The surface we are looking at is a largely helical patch of Egg cell-secreted protein 1.4 from Arabidopsis thaliana, where leucines, valines and phenylalanines lie between polar and charged residues. An antibody Fv covers it. Every structure and effect here is predicted, and none rests on a binding measurement.

Here is the target: RDLPAESSTNIAARLQSGGLMECWNALYELKSCTNEIVLFFLNGETKLGVSCCESVDIITTNCWPAMLTSLGFTPEEANVLRGFCQNPNSGDSSPAPSPKIV

And the starting antibody: VH: EVQLVQSGAEVKKPGASVKVSCKASGYSDSIRAIHWVRQAPGQGLEWIGGINTVPGKIKYRQKFQGRVTMTADTSTSTVYMELSSLRSEDTAVYYCARDHNDDDDDEVGVGFVVWGQGTLVTVSS VL: DVQVTQSPSSLSASVGDRVTITCRSSQSPGFFGFLGFPSWYLHKPGKAPQLLIYETSKRASGVPDRFSGSGSGTDFTLTISSLQPEDFATYYCMQTDLHRLTFGQGTKVEIK

Antibody residues carry H: or L: for the heavy or light chain and are numbered sequentially along each. Unprefixed residues belong to the target. Each mutant is built on the best design so far, which we call the template.

## Mutant 1

We begin with D to S at position H:102, a CDR-H3 aspartate with no lasting target contact. This variant is predicted to engage the target less strongly than the template does. It yields no reliable pose, so contacts cannot tell us why. We keep the starting design.

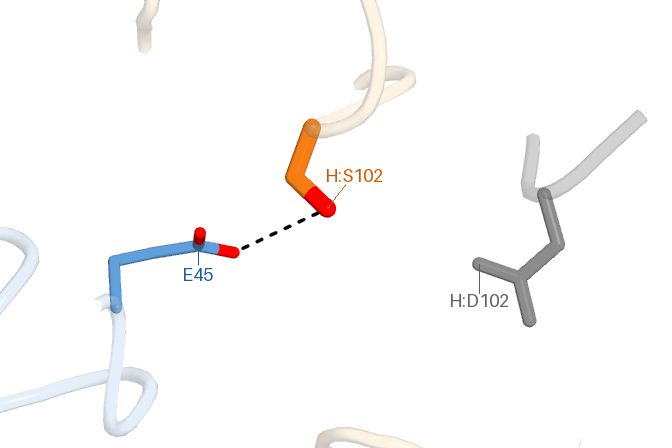
D to S at position H:102 near E45, with the old side chain gray, the new one orange and the target blue. These views use one predicted model apiece and draw its polar contacts as dashes; the text follows the consensus of the predictions, so the two can differ.

## Mutant 2

Next is L to I at position L:98, in CDR-L3, where leucine rests against V38 and F73. Introduced into the template, it produces a slight gain in predicted binding. Isoleucine keeps those partners and adds I37 and F41, so branching nearer the backbone may suit this hydrophobic patch. We carry it forward.

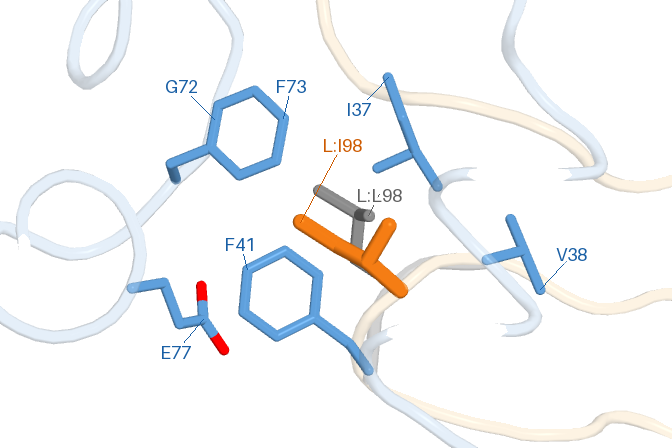
L to I at position L:98, among I37, V38, F41 and F73.

## Mutant 3

Now we pair D to S at position H:102 with F to L at position L:34. The aspartate has no steady partner, while the CDR-L1 phenylalanine covers L30, T34, I37, L71 and F73. When you put both in, predicted affinity holds, and the template stays. In a shifted pose, leucine retains all but L30 and serine grazes E45. Their separate effects are unknown.

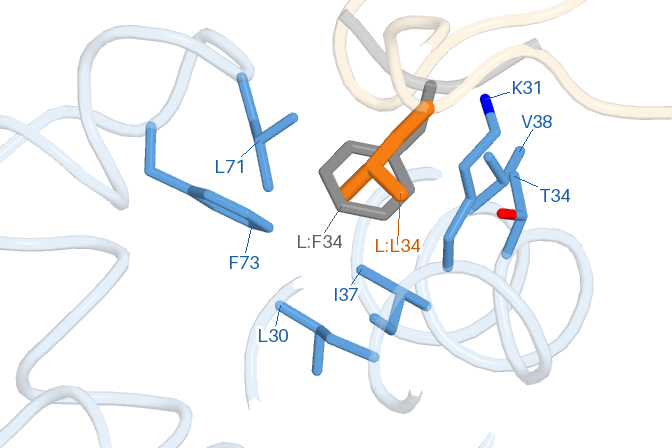
F to L at position L:34, with L30, T34, I37, L71 and F73.

## Mutant 4

In CDR-H1 we have S to T at position H:30 and I to L at position H:31, neither in steady contact. Carrying both, the modelled complex appears about as stable as the template. The pose moves, but the new side chains also stay off the target, which probably explains it. Neither is kept.

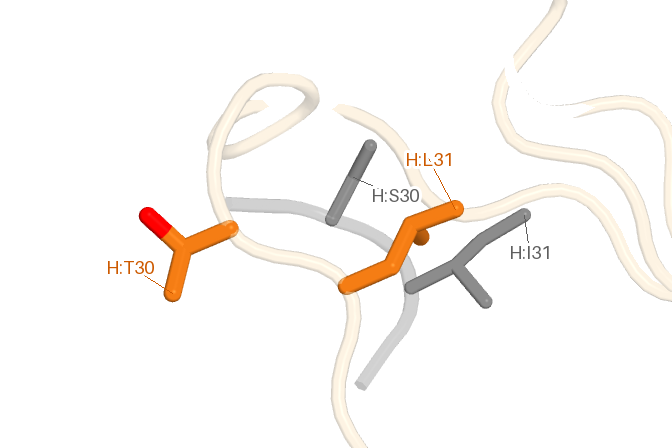
S to T at position H:30 and I to L at position H:31, with no target residue close enough to draw.

## Mutant 5

Take K to M at position H:57 with F to A at position L:32. The CDR-H2 lysine holds nothing steadily, and the CDR-L1 phenylalanine skims S70 and L71. The computed verdict: the pair seems to help binding slightly. Methionine settles against F41, E76 and V80, while alanine just brushes L71. A flexible nonpolar chain reaching new surface is a plausible reason, though neither mutation is tested alone. Both join the template.

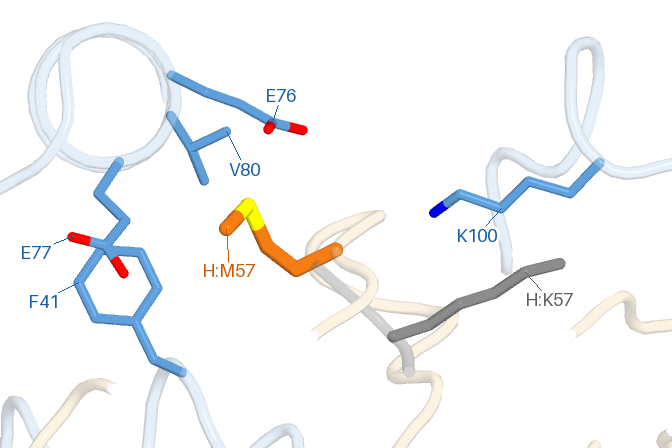
K to M at position H:57, beside F41, E76, E77 and V80.

## Mutant 6

Consider G to L at position L:33, whose CDR-L1 backbone hydrogen-bonds to K31. In its presence, predicted binding appears unaffected. The pose shifts, yet that bond survives, presumably because it needs no particular side chain. Glycine stays.

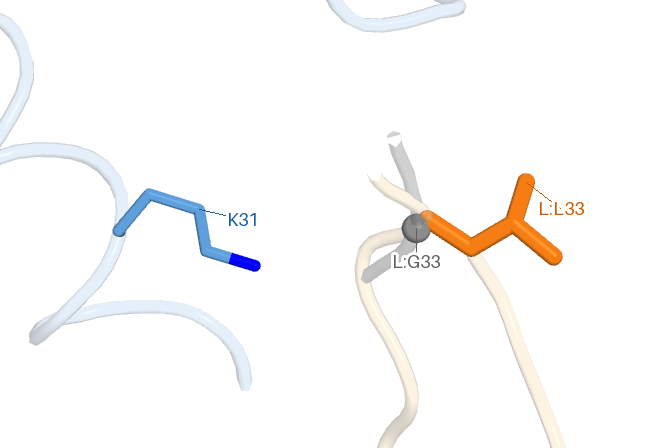
G to L at position L:33, next to K31.

## Mutant 7

In CDR-L3, D to S at position L:97 comes with H to S at position L:99. The aspartate grazes V38 and L42; the histidine hydrogen-bonds to E77 and the G72 backbone. This variant is predicted to engage the target about as strongly as the template does. L:S99 bonds to E77 and meets F41, but L:S97 has no steady partner, and the shifted pose takes L:I98 off V38. Gains and losses may cancel, and we keep neither mutation.

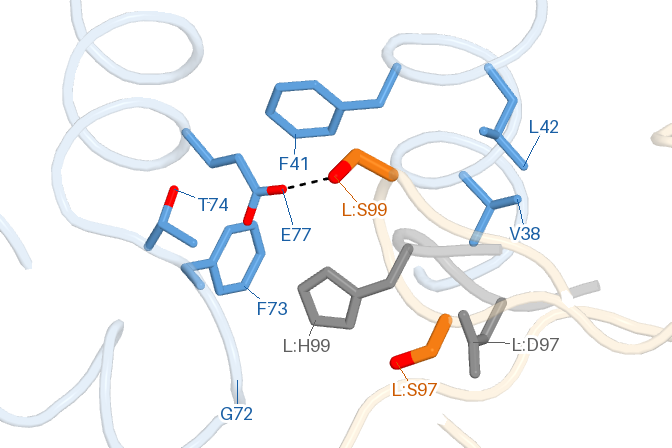
D to S at position L:97 and H to S at position L:99, with V38, F41, L42 and E77.

## Mutant 8

Here is T to Y at position H:53, a CDR-H2 threonine without a regular partner. Introduced into the template, it produces no net change in computed binding. The ring lies on P97 and P99 in the target's tail, while the pose shifts and H:N52 loses its bond to the F40 backbone. That may be an even trade, and threonine stays.

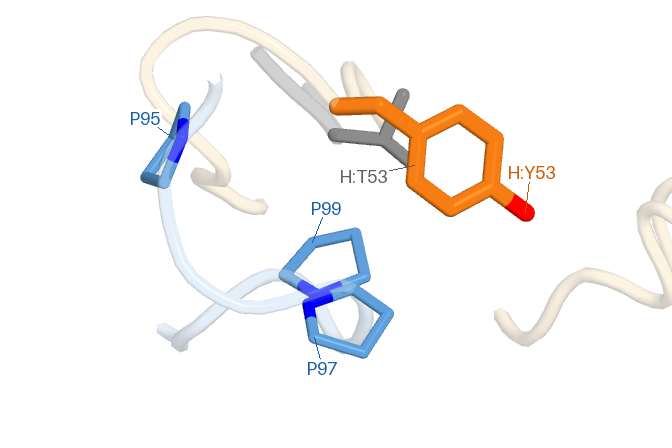
T to Y at position H:53, near P95, P97 and P99.

## Mutant 9

Now D to F at position H:99 accompanies L to F at position L:35. The CDR-H3 aspartate hydrogen-bonds to N43 and sits near the similarly charged E45; the CDR-L1 leucine hardly reaches T34. When you put these in, predicted affinity rises.

The pose adjusts. H:F99 lies against L39, L42 and N43, bonding to N43 through its backbone, and L:F35 covers T34, I37, V38 and F73. Relief of charge repulsion and burial of hydrophobic surface could both contribute, but we cannot divide the credit. Both are carried forward.

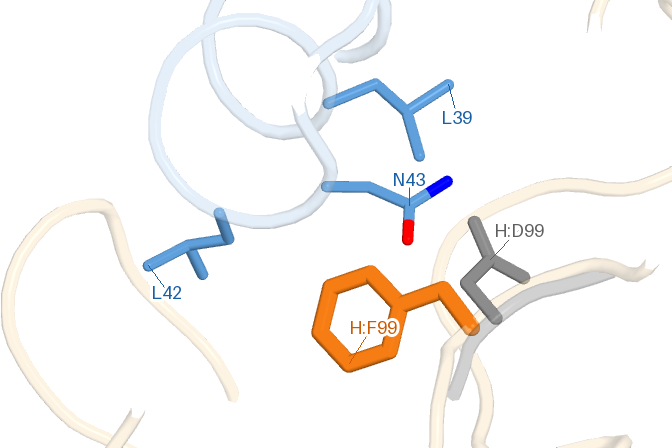
D to F at position H:99, with L39, L42 and N43.

## Mutant 10

We return to H to S at position L:99, this time alone, replacing the histidine that bonds to E77 and the G72 backbone. Carrying it, the modelled complex appears more stable than the template. With another shift in pose, serine bonds to E77 through both side chain and backbone and nestles against F41. Its small size may allow a closer fit. The neutral result in mutant 7 could reflect the accompanying mutation or the earlier template. We keep the serine.

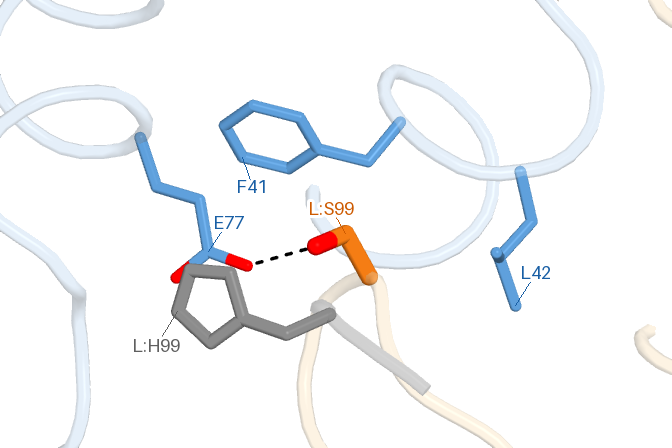
H to S at position L:99, beside F41, L42 and E77.

## Mutant 11

Three mutations come together: P to I at position H:55, G to D at position H:56, and D to S at position H:102. Only the CDR-H2 proline has steady partners, F40 and V80. The computed verdict: the set seems to help binding.

Isoleucine adds F41 to those partners, H:S102 hydrogen-bonds to K47, and H:D56 stays free. Fuller hydrophobic packing and the new bond may each matter. That serine fared poorly alone in the starting design, so any benefit from it would depend on context. All three enter the template.

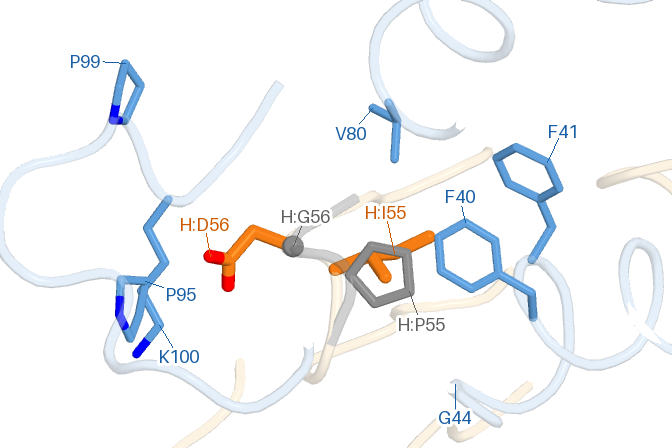
P to I at position H:55 and G to D at position H:56, with F40, F41, G44 and V80.

## Mutant 12

Next door is I to T at position H:58, which has no persistent contact. In its presence, predicted binding appears unaffected. Threonine finds no steady partner either, so its added polarity probably matters little. The template is unchanged.

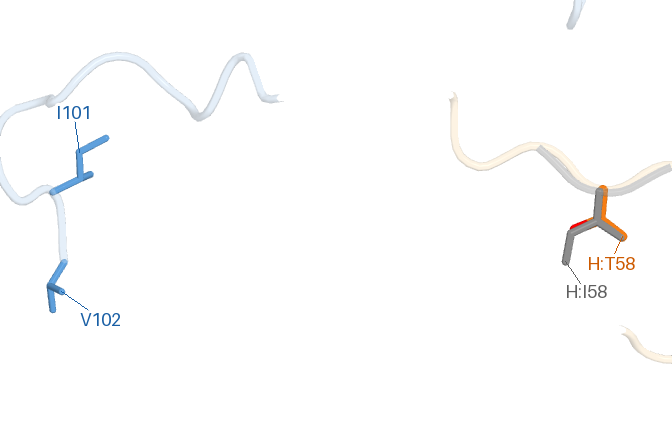
I to T at position H:58, near I101 and V102.

## Mutant 13

We combine R to N at position H:32 with D to W at position H:56. The CDR-H1 arginine forms a salt bridge with E45 and bonds to the G44 backbone; the aspartate is unengaged. This variant is expected to engage the target about as strongly as the template does. Asparagine bonds to E45 and the N43 and G44 backbones, and tryptophan rests on P99 and I101. These contacts may only offset the lost salt bridge. Neither mutation is kept.

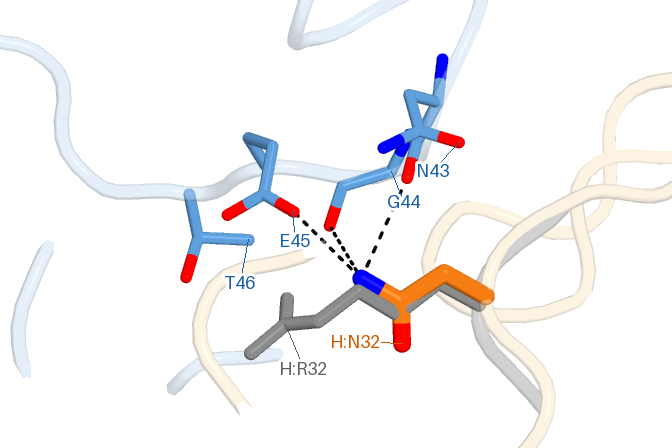
R to N at position H:32, with N43, G44 and E45.

## Mutant 14

Now F to L at position L:31. This CDR-L1 residue spans L27, L30, K31, T34 and L71, and bonds to L71 backbone to backbone. Introduced into the template, leucine produces no net change in predicted binding. It touches only L71, while H:D56 picks up contacts on the tail. Those might compensate, or the ring may matter less than its reach suggests. Phenylalanine stays.

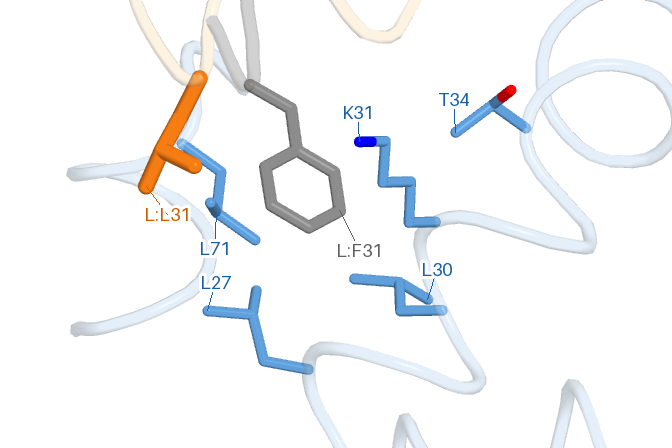
F to L at position L:31, among L27, L30, K31, T34 and L71.

## Mutant 15

R to N at position H:32 returns, now with M to H at position H:57. The arginine holds G44 and E45, and the methionine lies across F41, E76, E77 and V80. When you put both in, predicted affinity falls.

Asparagine bonds only to the N43 backbone. Histidine keeps F41 and bonds to E76 but leaves V80, and the H:K59 salt bridge to E77 disappears. Since asparagine is tolerated in mutant 13, suspicion falls on the more polar, less flexible histidine, though it is never isolated. The template stands.

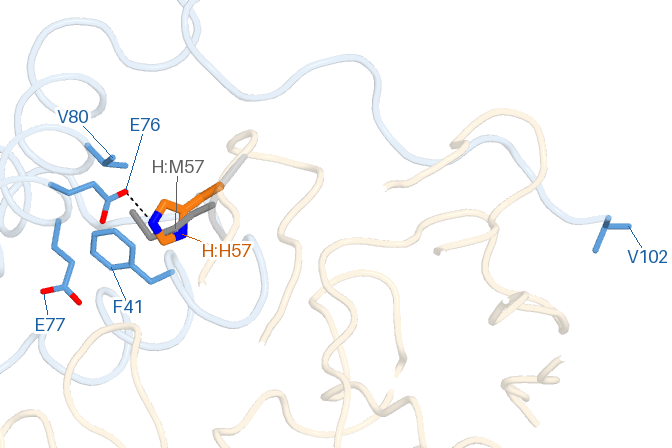
M to H at position H:57, with F41, E76, E77 and V80.

## Mutant 16

Here we have N to S at position H:101, V to A at position H:108, and G to P at position L:30. In CDR-H3, the asparagine skims N43 and E45 and the valine leans on L39 and E45; the CDR-L1 glycine brushes L71. Carrying all three, the modelled complex appears about as stable as the template. Serine and alanine only graze the old partners, and proline has no steady contact. A new H:D105 salt bridge with K47 may compensate. None is retained.

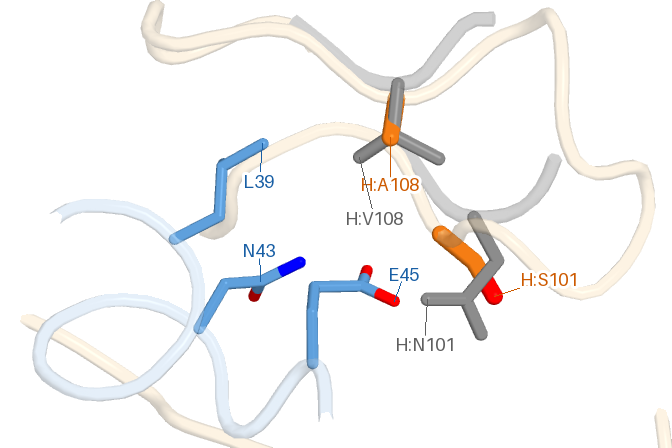
V to A at position H:108 and N to S at position H:101, near L39, N43 and E45.

## Mutant 17

F to Y at position L:35 adds a hydroxyl to the ring covering T34, I37, V38 and F73. In its presence, predicted binding appears unaffected. Yet tyrosine makes no steady contact, and the pose shifts, giving the heavy chain bonds to S93 and K100. The hydroxyl may suit that nonpolar site poorly, but the contacts do not readily explain the tie. We keep phenylalanine.

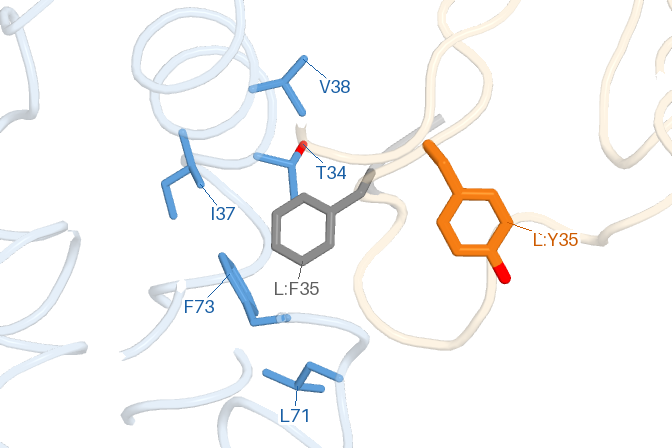
F to Y at position L:35, with T34, I37, V38 and F73.

## Mutant 18

Consider T to W at position L:96, where a CDR-L3 threonine sits against L42. This variant is predicted to engage the target less strongly than the template does. Tryptophan touches V38 as well as L42, but H:K59 loses its E77 salt bridge and H:V108 leaves L39. The bulky ring probably disturbs the surrounding fit, and threonine stays.

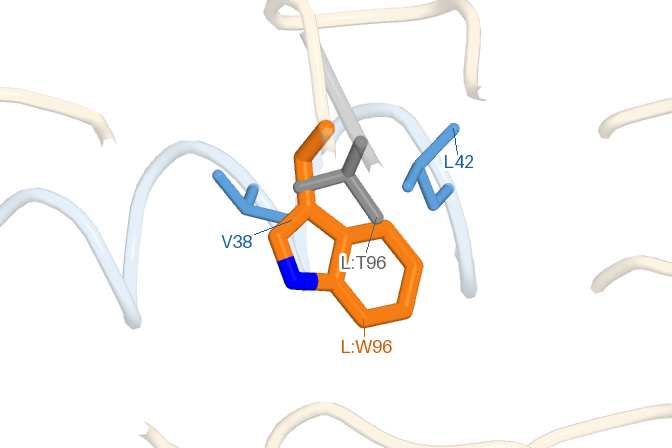
T to W at position L:96, beside V38 and L42.

## What this surface asks for

The best design is mutant 11, with a confidently modelled interface and far better predicted binding than the start: VH: EVQLVQSGAEVKKPGASVKVSCKASGYSDSIRAIHWVRQAPGQGLEWIGGINTVIDMIKYRQKFQGRVTMTADTSTSTVYMELSSLRSEDTAVYYCARFHNSDDDDEVGVGFVVWGQGTLVTVSS VL: DVQVTQSPSSLSASVGDRVTITCRSSQSPGFAGFFGFPSWYLHKPGKAPQLLIYETSKRASGVPDRFSGSGSGTDFTLTISSLQPEDFATYYCMQTDISRLTFGQGTKVEIK

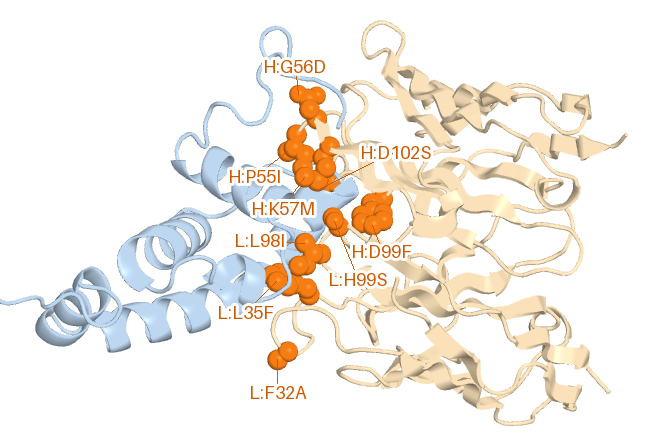
The whole final complex, with the target pale blue, the antibody pale orange and side chains that differ from the start as orange spheres.

The predictions favor nonpolar cover along the target's helix from T34 to L42 and over nearby F73 and V80. That means phenylalanines at H:99 and L:35, isoleucines at L:98 and H:55, and methionine at H:57. Only L:I98 shows its slight benefit in isolation; the others arrive in combinations. CDR-L1 has some latitude, accepting leucine at L:31 or tyrosine at L:35.

Around that core, they favor matched polar partners. E77 takes a small hydrogen-bonding serine at L:99 and a positive charge at H:59. E45 pairs with H:R32 and K47 with H:S102, while H:H35 and H:N52 bond to the backbone at the helix's end.

They argue against bulk at L:96 and, more tentatively, against histidine at H:57 or an acid at H:99. Mutants that reach further onto the target's tail bring no consistent gain, so the predictions favor a snug fit on the helical patch that leaves the E77 salt bridge intact.